Interviewer: The target is a Bacillus cereus group DUF4183 domain-containing protein: MKKRNIQHINNASHLQSIGPTFPPFVTPHPRILKSDNLIYFALGNGKKMVFTNSDAIPQLSTSKILSSQEYSYANLFINGFLQPTVLYTIEKGCLILLTNEAPSVNVPVMLQFIVNYI

The starting antibody Fv, numbered sequentially along each chain, is: VH: QVQLQESGPGLVKPSETLSLTCTVSGYSIDDDDFWGWIRQPPGKGLEWIGSIHDSEYTKYNPSLKTRVTISVDTSKNQFSLKLSSVTAADTAVYYCARRGFRPGSKSPVPTPVIDIWGQGTMVTVSS VL: QSALTQPPSASGSPGQSVTISCTGTSSLIGDDNSVSWYQQHPGKAPKLMIYEVSERPSGVPDRFSGSKSGNTASLTVSGLQAEDEADYYCSSYEGKITDVFGGGTKLTVL

In silico complex, binder last:
């Protein structure tokens, strides 16, 4: 039984065949993808549906409100509950809520931006 | 009972800055709405210029962005438009407007629509 | 050239129905966006007639109705009256904070 090393899978480097043996297949090691977890944090006041960078609580925020070109995906949490994406719109510097009610006084409004690097 | 009233010069020389003020009565400008400017050249359609929130967040029409400044003065319940480097193409009726999440005041669900317009003011750009 | 396309004119006789179309992209008219209609008489400010595709503000007669199908919104004026002679503009949003207007339709009552 003869079997050539079939790696025109970009790792031809190091396999040596000595006669009619099967070379081992090399599986890649898992790698951890670098990601940033950026937070915009503000508080409701019972009336506010539009949140801008000026509403950020600086001590609790690590980011401004990003545009869609600046993150991989975003999550909105109101009082710790993840919001469906149809209930809000994000533009650079501006979060607009499309919910039935504004967040109550001192209710956390948190945008999480995940930035994955290639 | 909410009313918007435009004020400012009706005649502006070419290359100068067009400056208008909108005075809001019967409603507080700091109540989480967007306040906008729209223009209409004689015999032509409506063109959105830009909007401002009382937090001073602004959004401008990309075709005008380099020449437009919109500002708000909550202490006077006013917002304003400045359009620099005007030409005859900027001759139009200028409207201020509210784009609110509470159209008709009594709605329990915000609706982001232009529901209140000023009367409009004609601005002519001429030497 | 507006991103919302309206016919430049429409006409009808008193008592008839007239429909004005507004066509745009899926992001402006399509699945999830709100459409508004404004009436403008000569020398007057625009007046909101329809919002959220089909809702009428208080004080707008029920002979004004709105609908949407695919990427086309429609304003229908039934029981046409002389005072309905005006310009009509459709409007939509980009990003919920950028207003886009159609080119306008002059409605003539014959």
């Amino acid at each position: 039984m003869k079997k050539r090393n079939i790696q025109h899978i970009n790792n031809a480097s190091h396999l040596q065949s000595i006669g009619p043996t099967f070379p081992p297949f090399v599986t890649p090691h898992p790698r951890i993808l670098k990601s940033d977890n950026l937070i915009y944090f503000a508080l409701g006041n019972g009336k506010k549906m539009v949140f801008t960078n000026s509403d950020a609580i600086p001590q609790l925020s690590t980011s401004k409100i990003l545009s869609s070109q600046e993150y991989s995906y975003a999550n909105l949490f109101i009082n710790g509950f993840l919001q469906p994406t149809v209930l809000y719109t994000i533009e650079k510097g501006c979060l607009i809520l499309l919910t039935n009610e504004a967040p109550s006084v001192n209710v956390p409004v948190m945008l999480q931006f995940i930035v994955n690097y290639i | 009972q909410v009313q918007l009233q435009e004020s400012g010069p009706g005649l502006v020389k070419p290359s100068e800055t067009l400056s208008l003020t909108c005075t809001v009565s019967g409603y507080s400008i700091d109540d989480d709405d967007f306040w906008g400017w729209i223009r209409q050249p004689p015999g032509k359609g409506l063109e959105w210029i830009g909007s401002i929130h009382d937090s001073e967040y602004t959004k401008y029409n990309p075709s005008l962005k380099t020449r437009v400044t919109i500002s708000v003065d909550t202490s006077k319940n006013q917002f304003s438009l400045k359009l620099s480097s005007v030409t005859a193409a900027d001759t139009a009726v200028y409207y201020c407007a509210r784009r609110g999440f509470r159209p008709g005041s009594k709605s329990p669900v915000p609706t982001p629509v232009i529901d209140i317009w000023g009367q409009g003011t004609m601005v002519t750009v001429s030497s | 050239q507006s991103a919302l396309t309206q016919p430049p004119s429409a006409s009808g006789s008193p008592g008839q129905s007239v429909t004005i179309s507004c066509t745009g992209t899926s992001s402006l008219i399509g699945d999830d966006n709100s459409v508004s209609w404004y009436q403008q008489h000569p020398g007057k400010a625009p007046k909101l007639m329809i919002y959220e595709v089909s809702e009428r503000p208080s004080g707008v007669p029920d002979r004004f109705s709105g609908s949407k199908s695919g990427n086309t919104a429609s304003l229908t004026v039934s029981g046409l009256q002389a005072e309905d002679e005006a310009d009509y503009y459709c409007s939509s949003y980009e990003g919920k904070i950028t207003d886009v207007f159609g080119g306008g339709t002059k409605l003539t009552v014959l």

Designer: All structures and binding effects here come from computational prediction, not laboratory measurement.

Interviewer: Take H:R102Y+H:V109K+L:G95K, with H: and L: marking the antibody's heavy and light chains and target residues unprefixed. H:Arg102 and H:Val109, in CDR-H3, make no steady contact; L:Gly95, in CDR-L3, grazes Thr89, Glu91 and Ile96. Does this favour binding or disfavour it?

Designer: It strongly disfavours predicted binding, leaving no reliable pose. The old contacts don't explain why. The starting design remains the baseline.

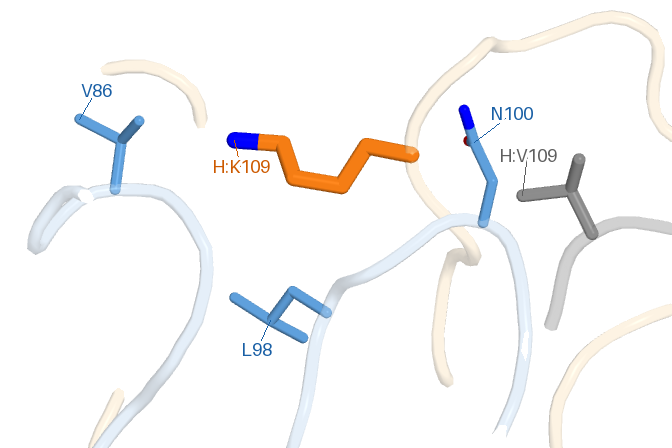
H:V109K overlaid on the baseline pose near Val86, Leu98 and Asn100, with old side chains gray, new ones orange and target residues blue. Throughout, dashed lines are the polar contacts of just the one model drawn; the text follows the consensus of the predictions, so the two can differ.

Interviewer: In H:D31N+H:Y57T+L:I97V, H:Asp31 of CDR-H1 salt-bridges Lys47. H:Tyr57 of CDR-H2 rests against Thr52, Gly93 and Cys94 and hydrogen-bonds to Lys92's backbone. L:Ile97 contacts Glu91 and Ile96. Would you expect the edits to destabilise the complex?

Designer: Yes, severely, in the prediction. No convincing pose emerges, perhaps because a charge disappears while two packing side chains shrink.

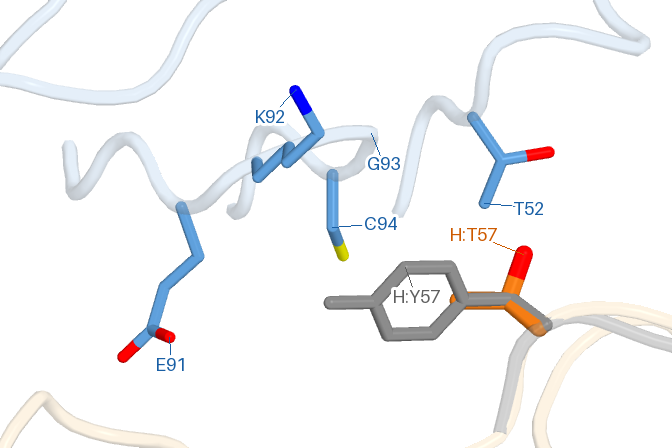
H:Y57T overlaid on the baseline pose beside Thr52 and Glu91 through Cys94.

Interviewer: H:His53 touches Val50, H:Ser55 hydrogen-bonds to Thr52, and H:Tyr57 reaches Lys92's backbone. Assess whether H:H53F+H:S55G+H:Y57F damages binding.

Designer: It does; predicted binding suffers, and the pose is uncertain. All three edits remove hydrogen-bonding groups, so ring packing alone may not suffice here.

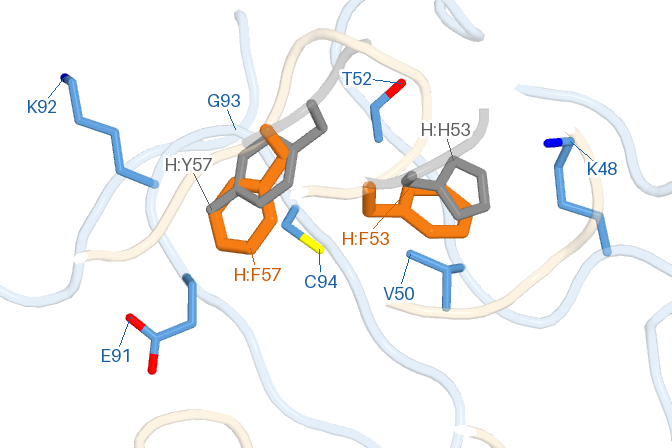
H:Y57F and H:H53F with Val50, Thr52 and Lys92.

Interviewer: H:D32Y+H:Y57L+L:I97Y replaces H:Tyr57 by Cys94, L:Ile97 by Ile96, and H:Asp32, which salt-bridges Lys48, touches Val50 and hydrogen-bonds to the Met49 and Val50 backbone. Favourable or unfavourable?

Designer: Very unfavourable, by prediction, with no dependable pose. Tyrosine may be too bulky to reproduce aspartate's close backbone bonds, though the other edits could matter equally.

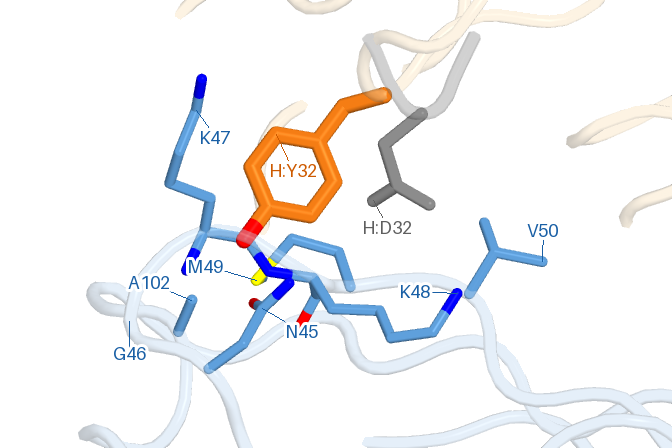
H:D32Y overlaid on the baseline pose near Lys47 through Val50.

Interviewer: In H:G100S+H:P108G+L:G95S, H:Gly100 has no steady contact, H:Pro108 brushes Asn100, and L:Gly95 skims Glu91. Would this destabilise the complex?

Designer: No, the model suggests it is stabilised, and this becomes the baseline. L:Ser95 hydrogen-bonds to Glu91, while the other edited positions gain no contacts. H:Phe101 trades Val50 for Leu98, and the H:Asp32 salt bridge and H:Ser55 hydrogen bond disappear. A small hydroxyl donor suits a carboxylate, so L:Ser95 plausibly helps, but it isn't tested alone.

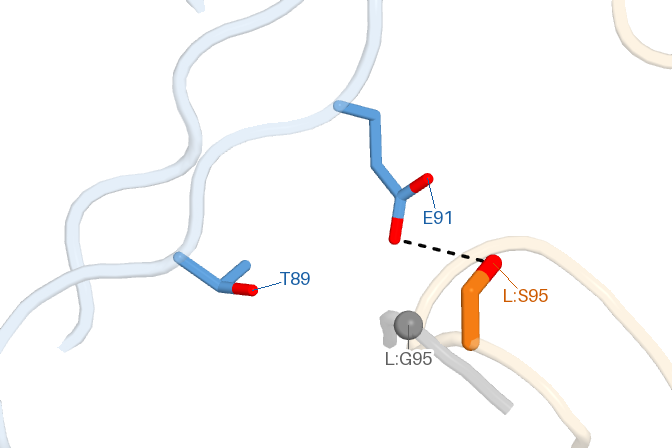
L:G95S beside Thr89 and Glu91.

Interviewer: H:Asp32 lies along Lys48 through Val50, H:Pro110 touches Leu98, and L:Ile97 meets Glu91 and Ile96. Assess whether H:D32N+H:P110L+L:I97L harms binding.

Designer: It doesn't; predicted binding improves, and all three carry forward. H:Asn32 adds a hydrogen bond to Lys47's backbone, perhaps because an amide can donate as well as accept. H:Leu110 contacts Leu98 and Thr99 and forms a backbone-to-backbone hydrogen bond with Leu98, possibly using the NH that proline lacks. L:Leu97 also reaches Cys94. Any of these could contribute.

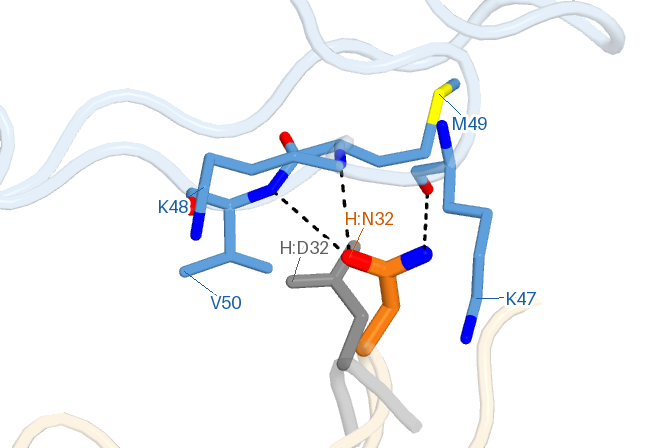
H:D32N alongside Lys47, Lys48, Met49 and Val50.

Interviewer: Consider H:D31T+H:R99K+H:P103K+H:P112I. H:Pro103 grazes Asn100; in this baseline, the other three have no steady contact. Does this favour binding?

Designer: It does, in the model, and becomes the baseline. None of the new residues holds a steady contact. Elsewhere, H:Phe101 gains Met49 and Val50, H:Val109 loses Leu98 but gains Val86, and H:Asn32 loses its Val50 bond. Replacing two prolines may let CDR-H3 settle differently.

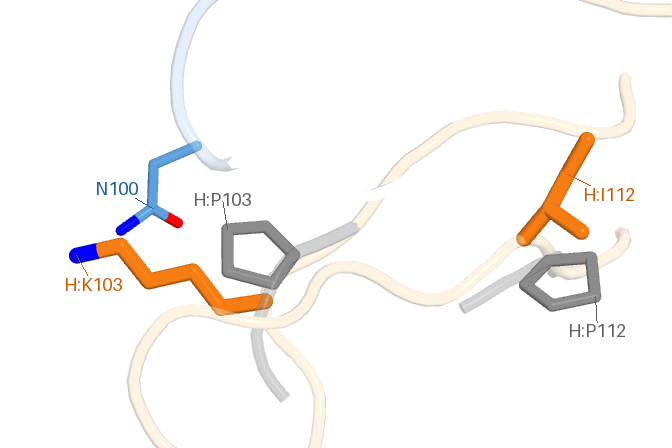
H:P103K and H:P112I with Asn100.

Interviewer: H:Phe34 sits against Val50 and Ile96, H:Gly108 skims Leu87 and Leu98 through Asn100, and L:Leu97 contacts Glu91, Cys94 and Ile96. Would H:F34L+H:G108T+L:L97K destabilise the complex?

Designer: Yes, it is predicted to be much less stable, without a trustworthy pose. Losing a ring and putting charge beside Ile96 may both undermine hydrophobic packing.

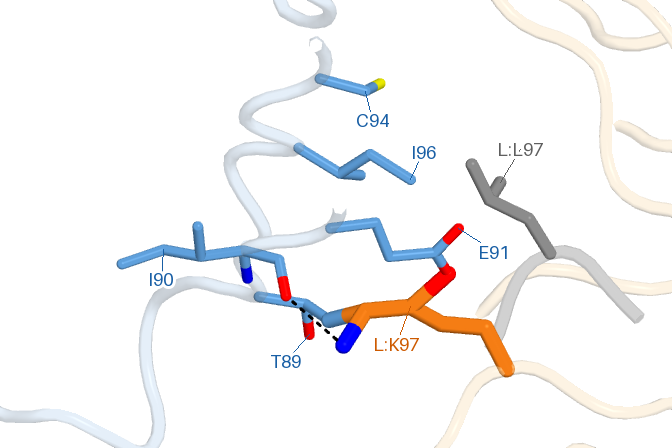
L:L97K near Glu91, Cys94 and Ile96.

Interviewer: H:Tyr57 covers Thr52 and Lys92 through Cys94, L:Ser95 bonds to Glu91, and L:Leu97 touches Glu91, Cys94 and Ile96. Assess whether H:Y57I+L:S95D+L:L97V damages binding.

Designer: It does; computed binding suffers badly. H:Ile57 keeps only Thr52 and Cys94, and L:Val97 scarcely reaches Ile96. L:Asp95 puts negative charge beside Glu91, whose salt bridge with H:Lys59 disappears. Repulsion and thinner packing probably outweigh new hydrogen bonds from H:Glu56 to Thr52 and Asn53.

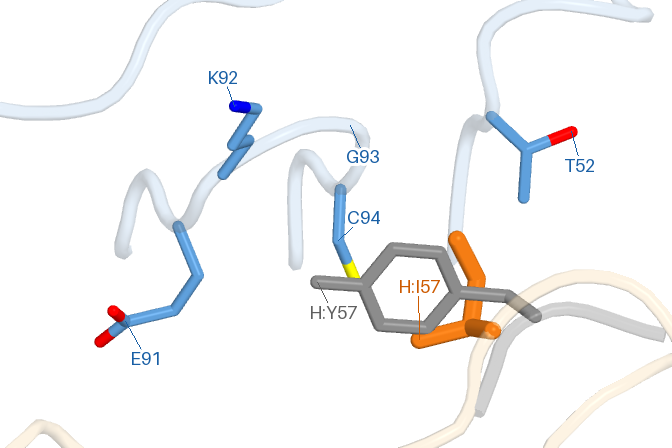
H:Y57I with Thr52 and Glu91 through Cys94.

Interviewer: H:Asn32 bonds to the Lys47 and Met49 backbone, H:Phe101 contacts Met49, Val50, Ile96 and Leu98, and H:Leu110 pairs with Leu98. Does H:N32Y+H:F101Y+H:L110I favour binding or disfavour it?

Designer: The prediction strongly disfavours it and offers no reliable pose. Losing the amide, adding a hydroxyl among nonpolar residues, or branching close to the paired backbone could each be responsible.

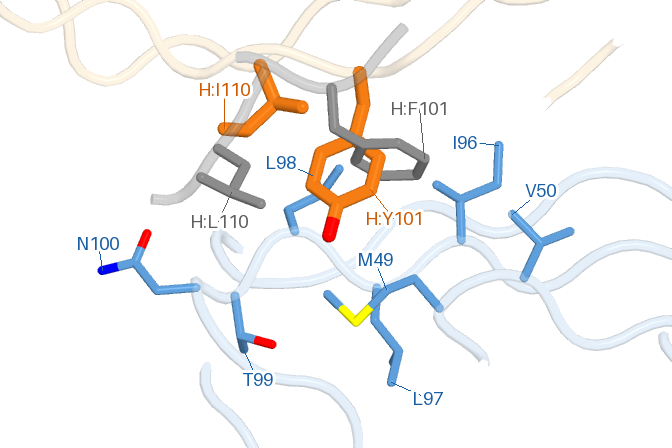
H:F101Y and H:L110I with Met49, Val50, Ile96 and Leu98.

Interviewer: Take H:Y57Q+H:G108Y+H:V109W+L:K96V. H:Tyr57 bonds to Lys92, H:Gly108 brushes Leu98, and H:Val109 contacts Val86 and Leu87. L:Lys96 lies against Thr89 and Leu98, its backbone bonding to Glu91. Would you expect destabilisation?

Designer: Yes, a large predicted loss, with the pose unresolved. Neighbouring bulky rings may crowd CDR-H3, while glutamine lacks tyrosine's broad packing face.

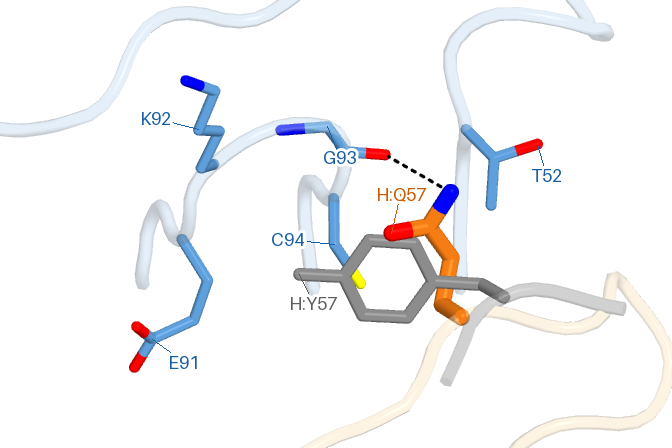
H:Y57Q beside Thr52 and Glu91 through Cys94.

Interviewer: H:Lys59 salt-bridges Glu91, H:Lys106 grazes Val86, H:Gly108 skims Leu87 and Leu98, and L:Leu97 meets Glu91, Cys94 and Ile96. Assess whether H:K59Q+H:K106Q+H:G108R+L:L97P harms binding.

Designer: It does; modelled binding falls sharply. H:Gln59 hardly touches Glu91, H:Gln106 has no steady contact, H:Arg108 only brushes the target, and L:Pro97 keeps just Ile96. H:Tyr57 also lets go of Thr52 and Lys92. Losing the charge pair and nearby packing probably loosens this patch.

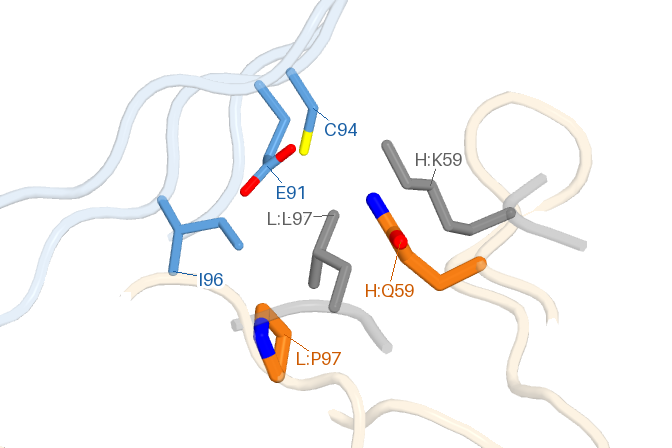
L:L97P and H:K59Q with Glu91, Cys94 and Ile96.

Interviewer: H:F34Y+H:Y57I+H:K59R changes H:Phe34 against Val50 and Ile96, H:Tyr57 against Lys92 through Cys94, and H:Lys59 opposite Glu91. Favourable or unfavourable?

Designer: Strongly unfavourable, as predicted, with no credible pose. Arginine preserves the charge, so the lost H:Tyr57 ring or the new hydroxyl near Val50 may matter more, though nothing separates them.

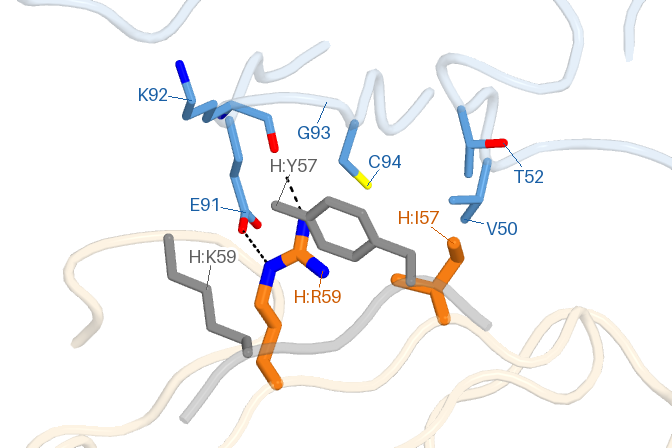
H:Y57I and H:K59R with Thr52, Glu91 and Cys94.

Interviewer: H:Tyr57 covers Lys92 through Cys94, H:Phe101 spans Met49, Val50, Ile96 and Leu98, and L:Leu97 touches Cys94 and Ile96. Would H:Y57P+H:F101P+L:L97M destabilise the complex?

Designer: Yes, greatly, according to the model, which finds no settled pose. The prolines remove two central rings and may distort both loops, obscuring methionine's effect.

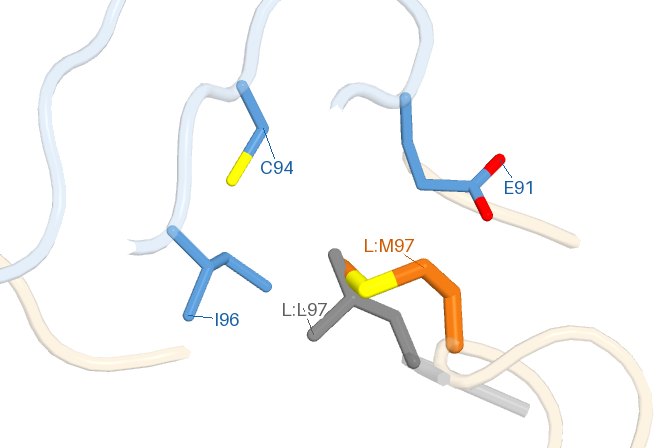
L:L97M near Glu91, Cys94 and Ile96.

Interviewer: Which design comes out best?

Designer: The one combining H:G100S+H:P108G+L:G95S, H:D32N+H:P110L+L:I97L and H:D31T+H:R99K+H:P103K+H:P112I. Its predicted binding is far better than the start's, with a confidently modelled interface.

Its sequence is: VH: QVQLQESGPGLVKPSETLSLTCTVSGYSIDTNDFWGWIRQPPGKGLEWIGSIHDSEYTKYNPSLKTRVTISVDTSKNQFSLKLSSVTAADTAVYYCARKSFRKGSKSGVLTIVIDIWGQGTMVTVSS VL: QSALTQPPSASGSPGQSVTISCTGTSSLIGDDNSVSWYQQHPGKAPKLMIYEVSERPSGVPDRFSGSKSGNTASLTVSGLQAEDEADYYCSSYESKLTDVFGGGTKLTVL

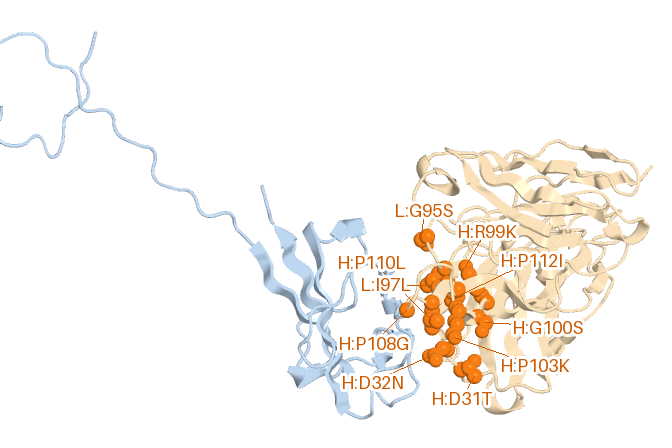
The whole final complex, target pale blue and binder pale orange, with side chains that differ from the start as orange spheres.

Interviewer: What does this target want from a binder?

Designer: The predictions favour nonpolar cover over its strand residues Val50 and Ile96 and nearby Leu98, from H:Phe34, H:Phe101 and L:Leu97, flanked by H:His53, H:Val109 and L:Lys96. Glu91 suits a positive charge at H:Lys59 and a small donor at L:Ser95. Exposed target backbone suits hydrogen-bond partners: H:Asn32's amide for Lys47 and Met49, H:Tyr57 for Lys92, and H:Leu110's backbone for Leu98.

Edits always come in groups, so individual blame is uncertain. Still, every design replacing H:Tyr57 fares worse. The predictions also argue against negative charge near Glu91, shrinking or adding polarity to the hydrophobic contacts, and bulky side chains at H:Asn32 or H:Gly108.